# Side-chain replacements in a nanobody against D-dopachrome decarboxylase

This site on D-dopachrome decarboxylase from percomorph fish mixes charged and nonpolar side chains across helices and loops. A binder must cover that uneven surface while compensating each polar group it strips of water. All structures and binding outcomes here are computed predictions, and none comes from an assay.

Target sequence: MPFVSLQTNLPADSLPEDLVRRLSSSAAAALGKPEARMNVVVMPGLPMLIAGSCSPCAMLSVSAIGVTDTAEKNKAHSAKMFEFLTKELGLTEDRIVIQFHELQPHQVGKKGTVMSFL

Starting nanobody: EVQLVESGGGLVQPGGSLRLSCAASGFTINPFTAIGWVRRAPGKGEELVAYLNVGSGYTDYADSVKGRFTISADISKNTAYLQMNSLRVEDTAVYYCAKVKSWRDRLFDHWGQGTLVTVSS

Predicted structure:
Amino acid sequence: MPFVSLQTNLPADSLPEDLVRRLSSSAAAALGKPEARMNVVVMPGLPMLIAGSCSPCAMLSVSAIGVTDTAEKNKAHSAKMFEFLTKELGLTEDRIVIQFHELQPHQVGKKGTVMSFL
Amino acid sequence: EVQLVESGGGLVQPGGSLRLSCAASGFTINPFTAIGWVRRAPGKGEELVAYLNVGSGYTDYADSVKGRFTISADISKNTAYLQMNSLRVEDTAVYYCAKVKSWRDRLFDHWGQGTLVTVSS
Repeated sequence: MPFVSLQTNLPADSLPEDLVRRLSSSAAAALGKPEARMNVVVMPGLPMLIAGSCSPCAMLSVSAIGVTDTAEKNKAHSAKMFEFLTKELGLTEDRIVIQFHELQPHQVGKKGTVMSFL
Repeated sequence: EVQLVESGGGLVQPGGSLRLSCAASGFTINPFTAIGWVRRAPGKGEELVAYLNVGSGYTDYADSVKGRFTISADISKNTAYLQMNSLRVEDTAVYYCAKVKSWRDRLFDHWGQGTLVTVSS
């Protein structure tokens, strides 16, 4: 059950139509997970900076169980997600940062319990 | 009033060069500005030839002009440019500068009046 959040200082009205759906599809493909299992949020218009610069930029956070636990896996995910993000947002690679978080089932709440018990 | 005024068009021989200018008024070109150049040739629809995200420096070009055209902006002069090299007869068109709202969706919120570029012997 992956969680994907995109934070950006780009204005909401400058973002591609249906970006949430396209980001979900791209991230699902990159992680090898069904799109029906994706949880995605896009947060535009934020005050933020990357590498000390407030110029247009974006930060992607990817949290998942079992697919974000090694450098080799995350390198592959990073390559695919950078390709998608640069084209979708009109940003160069130096204006994008991705964070990966490996989750355990006990860290994911669902149906009033945790994924460990489901 | 937001305005974009193109200039620098004209008649040029194949293989020649032109630099188009797009002077902005009523707004300031800044790092959050994105500029596009669009051309309309006789019997053809609009073609997005070049895109610039001013702050990031990201550019994208139509395949038909890649390697020959270069988009840029000078914030201090509030002006965007299209350098067109190795011009071909098929580059003949009216060229429009536009302020881009969404590049991926091809949405533009302000357009110039256009400048004619004619490439012929």

Numbering is sequential along each chain and follows no antibody scheme. Each mutant is built from and compared with the running best, initially the starting nanobody. Replaced residues always belong to the binder.

## Trp103 to Phe and Asp105 to Gly

In CDR3, Trp103 has no stable contact, while Asp105 lies against target Pro16 and Glu17 and hydrogen-bonds to the latter's backbone. The pair of replacements is predicted to weaken binding. No reliable pose emerges, but glycine presumably forfeits that bond.

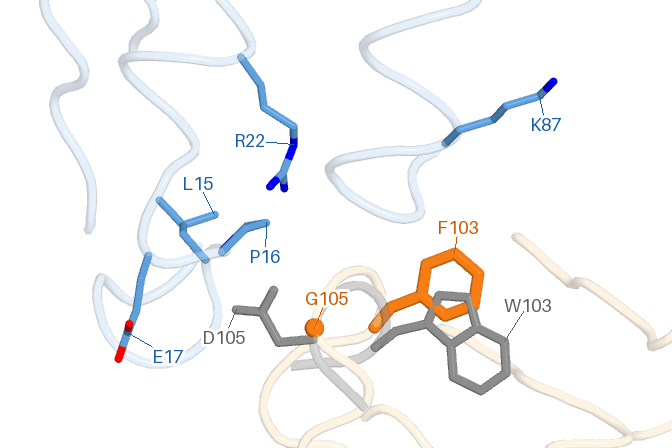
Asp105 to Gly and Trp103 to Phe, with old side chains gray, new ones orange, and target residues including Pro16, Glu17 and Lys87 blue. The close-ups each come from a single predicted structure, whose polar contacts are dashed; the text follows the consensus of the predictions, so the two can differ.

## Pro31 to Gly and Asn53 to Gly

Pro31 in CDR1 grazes target Ser55 and Pro56, and Asn53 in CDR2 hydrogen-bonds to the target Gly90 backbone. This mutant is predicted to be severely damaging. Its placement is uncertain, though two new glycines may make the loops too flexible.

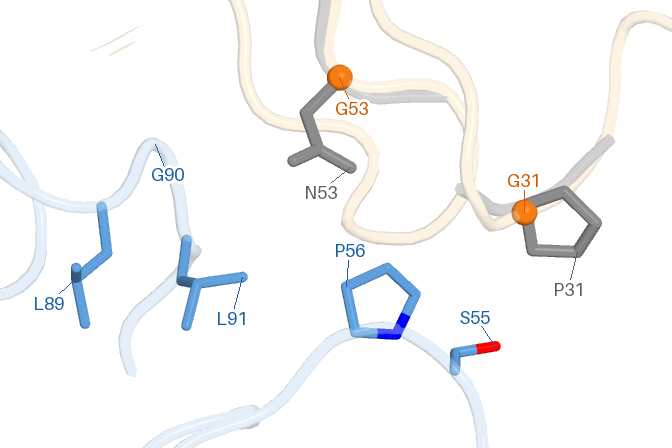
Pro31 to Gly and Asn53 to Gly, overlaid on the earlier pose near target Pro56 and Gly90.

## Ala34 to Arg

Ala34 in CDR1 makes no lasting contact. Arginine is predicted to weaken binding. With no dependable pose, contacts cannot explain why, but this interface may lack room for it.

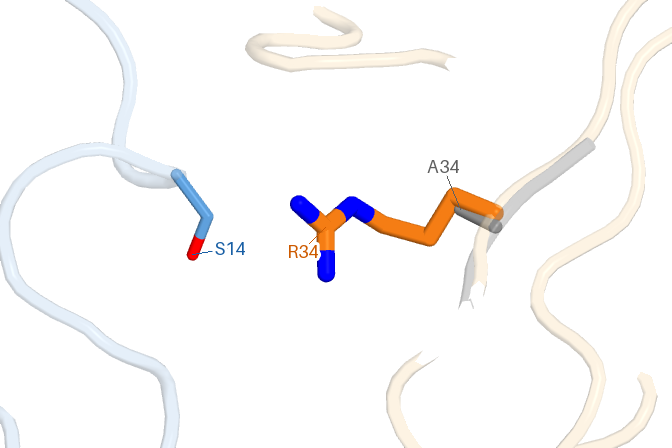
Ala34 to Arg near target Ser14.

## Asp105 to Val

Asp105 bonds to the target Glu17 backbone despite their like charges. Valine is predicted to be damaging. Its contacts are unresolved, but losing the hydrogen bond may outweigh any relief from repulsion.

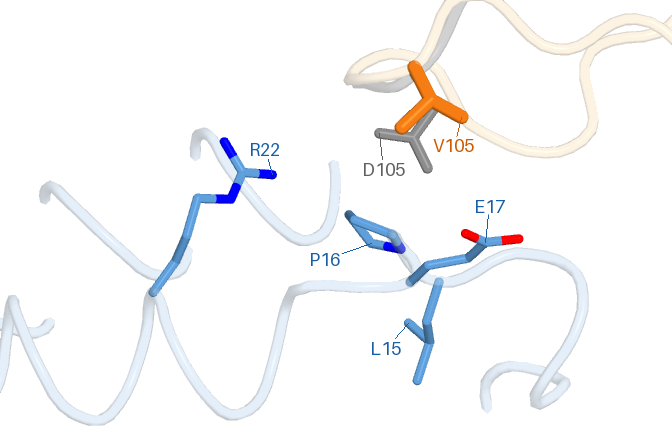
Asp105 to Val near target Pro16, Glu17 and Arg22.

## Phe32 to Asn and Gly57 to Asn

Phe32 in CDR1 rests on target Asn9 and Pro56, and Gly57 in CDR2 brushes target Thr92. Together the replacements are predicted to weaken binding sharply, leaving no trustworthy pose. Either the lost aromatic surface or a strained CDR2 turn could be responsible.

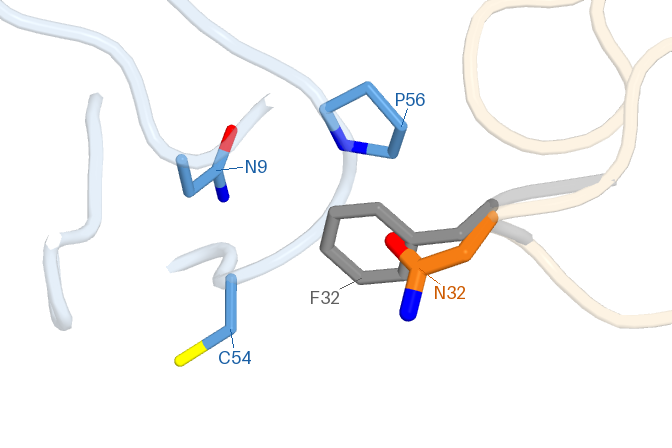
Phe32 to Asn, overlaid on the earlier pose near target Asn9, Cys54 and Pro56.

## Lys101 to Arg and Ser102 to Phe

In CDR3, Lys101 touches target Asp13 and Ser102 touches target Ser14. The mutant is predicted to be damaging. Its contacts cannot be assigned, although the larger side chains may crowd this stretch.

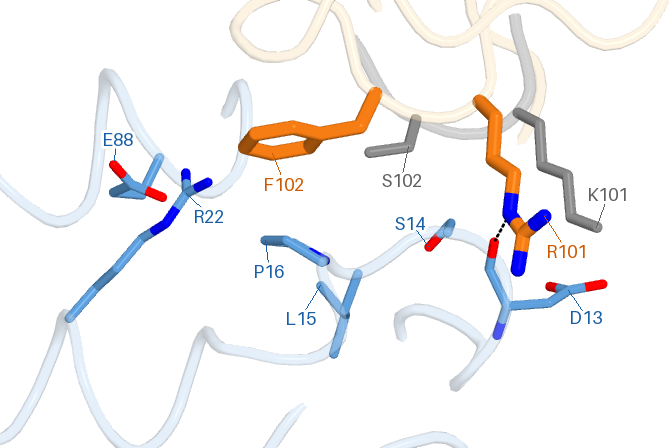
Lys101 to Arg and Ser102 to Phe near target Asp13, Ser14 and Pro16.

## Ser102 to Asp

Ser102 offers target Ser14 a small, neutral neighbor. Aspartate is predicted to weaken binding greatly. The pose is unsettled, but repulsion from nearby target Asp13 is a plausible cause.

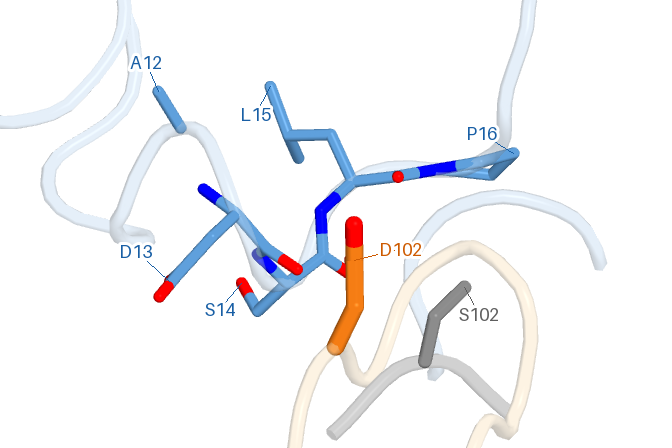
Ser102 to Asp, overlaid on the earlier pose near target Asp13 and Ser14.

## Ser102 to Asn and Trp103 to Phe

Ser102 sits against target Ser14, while Trp103 lacks a consistent partner. The pair is predicted to be tolerated, with binding essentially unchanged, and is not carried forward. Asn102 hydrogen-bonds to the target Leu15 backbone, Phe103 skims target Lys87, and binder Asn53 now presses on target Gly90. A modest, neutral polar side chain seems acceptable at position 102.

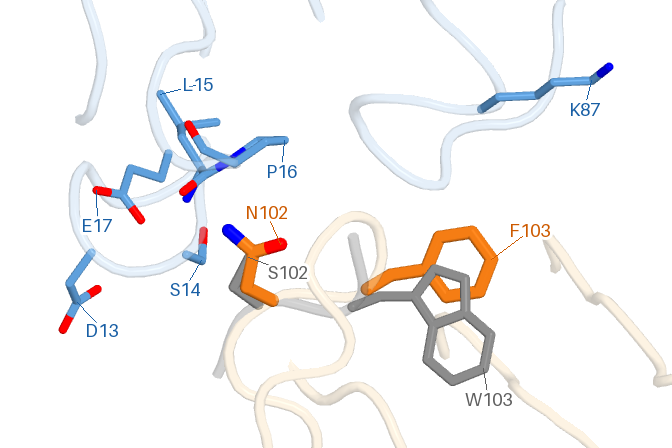
Ser102 to Asn and Trp103 to Phe near target Ser14, Leu15 and Lys87.

## Ser56 to Gln and Ser102 to Gln

Ser56 in CDR2 touches target Leu91 and hydrogen-bonds with Gly90 and Thr92 on either side, while Ser102 meets target Ser14. The two glutamines are predicted to weaken binding. Neither is placed with confidence, and either may be too long for its niche.

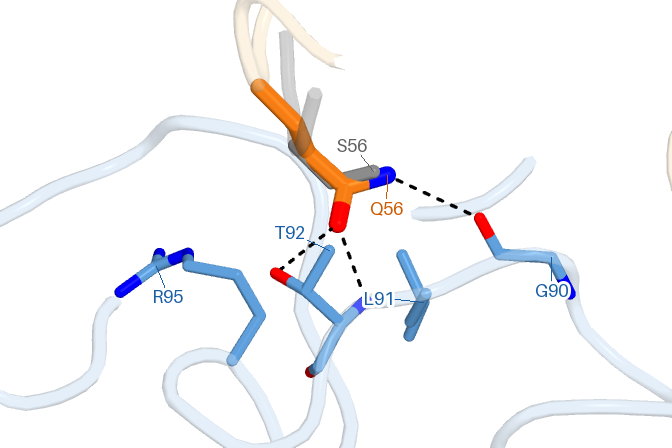
Ser56 to Gln near target Gly90, Leu91 and Thr92.

## Leu107 to Arg

Leu107 in CDR3 has no persistent contact. Arginine is predicted to strengthen binding, and this mutant becomes the running best. Arg107 hydrogen-bonds to the target Asp13 backbone. The gain probably comes from a long donor where leucine offers none, perhaps helped by positive charge beside an acidic residue.

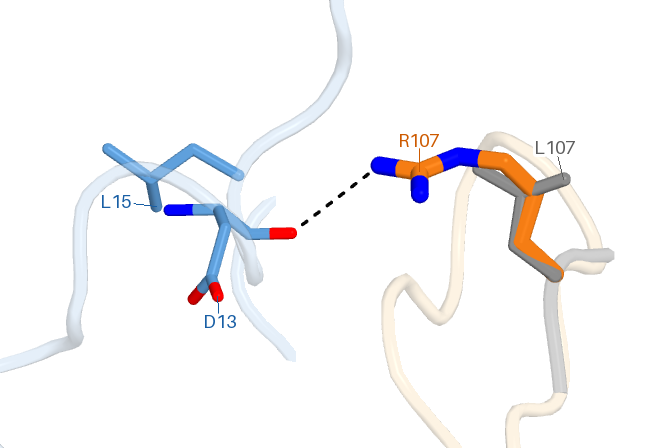
Leu107 to Arg near target Asp13 and Leu15.

## Ser56 to Asn and Asp105 to Ser

Ser56 engages target Gly90 through Thr92. Asp105 still touches target Pro16 and bonds to the Glu17 backbone, now with target Asp18 also close. This combination is predicted to be highly damaging. No clear pose results, but either replacement could misalign hydrogen bonds.

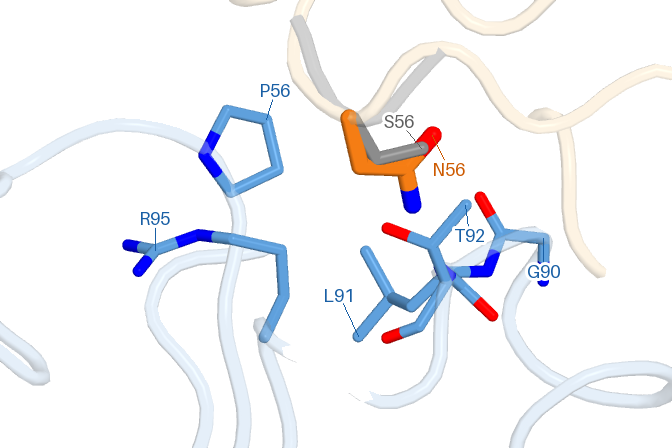
Ser56 to Asn, overlaid on the earlier pose near target Gly90, Leu91 and Thr92.

## Gly57 to Ala and Asp105 to Gly

Gly57 only just reaches target Thr92, whereas Asp105 holds target Pro16 and Glu17. The mutant is predicted to weaken binding markedly, and its pose is doubtful. Losing aspartate is again a likely contributor, though alanine may also disturb the CDR2 turn.

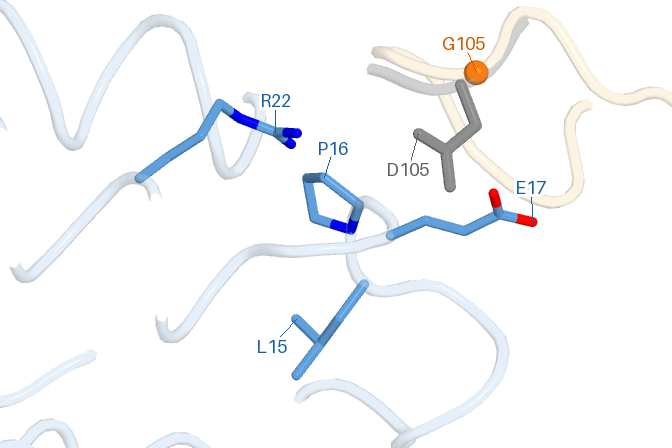
Asp105 to Gly near target Pro16, Glu17 and Arg22.

## Lys101 to Tyr and Asp105 to His

Lys101 lies against target Asp13, and Asp105 bonds to the target Glu17 backbone. Introducing both rings is predicted to be very damaging. New contacts cannot be established, but the mutant may sacrifice both a favorable charge pairing and that bond.

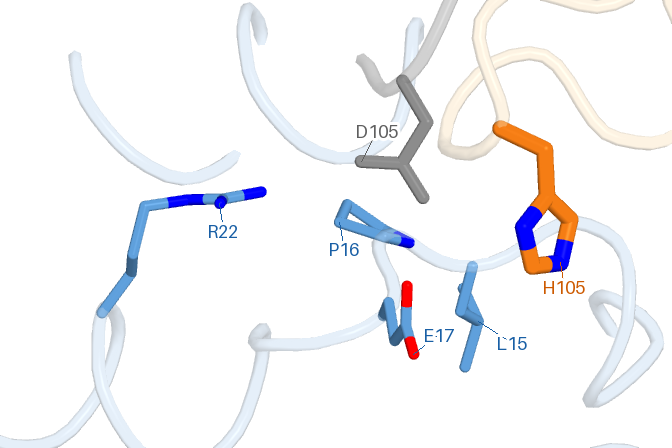
Asp105 to His, overlaid on the earlier pose near target Pro16, Glu17 and Arg22.

## Asn53 to Gly and Trp103 to Phe

Both old residues hydrogen-bond to target backbone in the running best, Asn53 at Gly90 and Trp103 at Lys87. The pair is predicted to be advantageous and is carried forward.

Gly53 has no stable contact and Phe103 only grazes target Lys87, so their own contacts do not explain the gain. Elsewhere, binder Tyr58 reaches target Thr92 and Arg107 bonds to the target Leu15 backbone, suggesting that smaller side chains let the loops settle differently. Neither replacement earns sole credit, but Pro31 to Gly now seems the likelier culprit in the earlier double-glycine mutant.

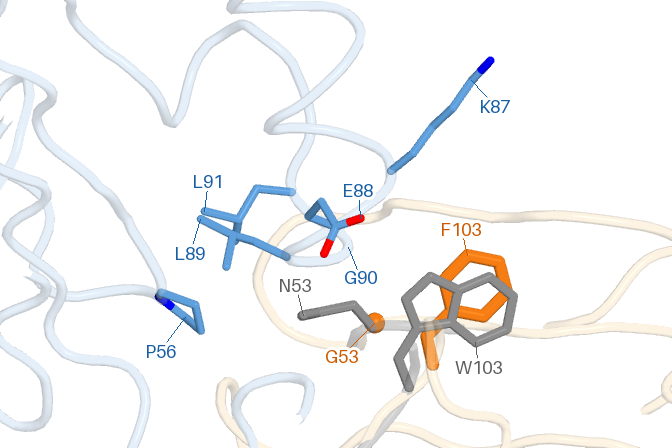
Asn53 to Gly and Trp103 to Phe near target Lys87 and Gly90.

## Ala34 to Arg and Arg104 to Leu

Ala34 still lacks a partner. Arg104 in CDR3 leans on target Pro16 and forms a salt bridge with target Glu88, but lies near positively charged target Arg22. The mutant is predicted to strengthen binding and becomes the running best.

Arg34 rests on target Leu10 and hydrogen-bonds to the target's Ser14 side chain and its backbone at Ser14 and Leu89. Leu104 covers target Phe84 and Lys87. Binder Pro31 and Phe32 gain packing on target Pro56 and Pro11, respectively, and binder Tyr51 bonds to the target Gly90 backbone. In exchange, Lys101 loses its packing and salt bridge with target Asp13, and the Ser56 backbone loses its bond to target Thr92.

Since Arg34 alone is predicted to be damaging in the starting nanobody, its value probably depends on context. Leu104 may relieve repulsion and permit a fit that accommodates it, although the replacements already kept could also matter.

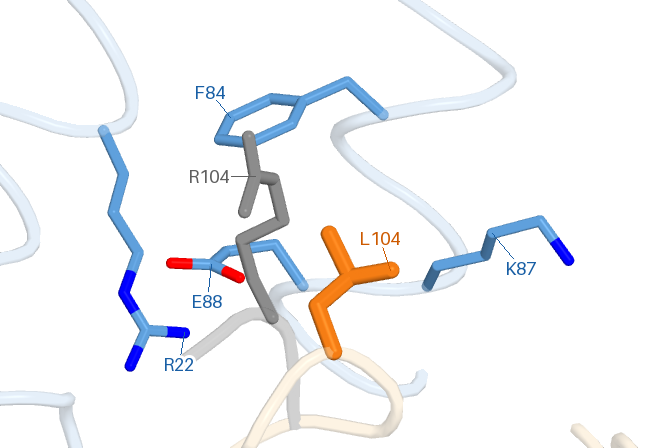
Arg104 to Leu near target Arg22, Phe84, Lys87 and Glu88, with the old binder overlaid on the new pose.

## Tyr51 to Val and Gly53 to Val

Tyr51 in CDR2 lies on target Gly90 and bonds to its backbone, while Gly53 lightly touches the same residue. The valines are predicted to weaken binding severely. Val51 loses steady contact, and Val53 presses on target Gly90. Among other shifts, Leu104 gains target Glu88, but Pro31 loses its packing on target Pro56 and Arg34 its bond to the target Ser14 side chain. The missing tyrosine and added bulk at 53 may together unseat the binder.

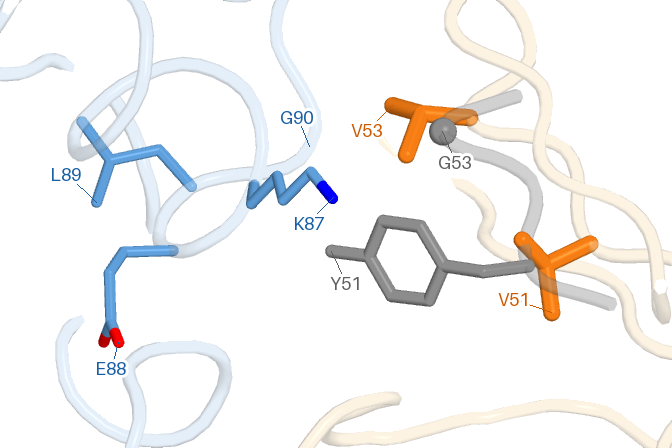
Tyr51 to Val and Gly53 to Val near target Leu89 and Gly90.

## Tyr51 to Leu

Here Tyr51, with its packing and hydrogen bond at target Gly90, changes alone. Leucine is predicted to be damaging. It merely brushes target Lys87, and Arg34 trades bonds to the target's Ser14 side chain and Leu89 backbone for contacts with Glu88 and Gly90. Binder Asp60 also loses its salt bridge with target Lys87. Nonpolar bulk apparently cannot replace tyrosine's reach and hydroxyl.

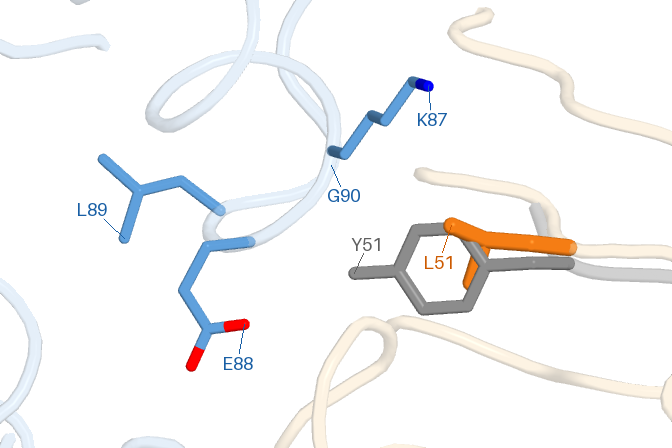
Tyr51 to Leu near target Lys87, Glu88 and Gly90.

## What this target wants from a binder

The overall best carries Ala34 to Arg, Asn53 to Gly, Trp103 to Phe, Arg104 to Leu and Leu107 to Arg. Together they are predicted to strengthen binding greatly over the start, with a confidently modelled interface.

Final sequence: EVQLVESGGGLVQPGGSLRLSCAASGFTINPFTRIGWVRRAPGKGEELVAYLGVGSGYTDYADSVKGRFTISADISKNTAYLQMNSLRVEDTAVYYCAKVKSFLDRRFDHWGQGTLVTVSS

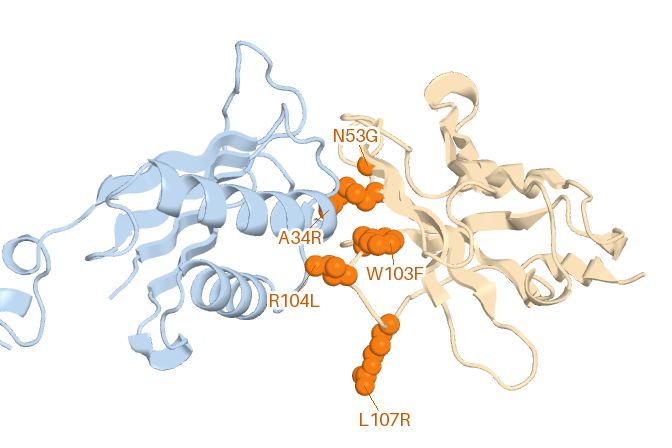
The final complex, with the target pale blue, the binder pale orange and side chains that differ from the start as orange spheres.

The predictions favor hydrogen bonds to target backbone, flanked by nonpolar packing. Long Arg34 bridges target Ser14 and Leu89, Tyr51 and small Ser56 hold target Gly90, and Lys101 reaches target Asp13. Pro31 and aromatic Phe32 cover target Pro56, Tyr58 spreads over target Thr86, Lys87 and Gly90 through Thr92, and Phe103 and Leu104 meet target Lys87. Acidic Asp60 and Asp105 pair with target Lys87 and Arg22, respectively. Arginine is favored at 107, although it has no steady contact in the final model.

The predictions also favor keeping binder position 53 small and 102 neutral and modest in size. They argue against replacing Tyr51 or Asp105, placing an acid at 102, or adding Arg34 in isolation. Evidence against changing Pro31, Phe32, Ser56, Gly57 or Lys101 is less certain, since it comes only from paired replacements.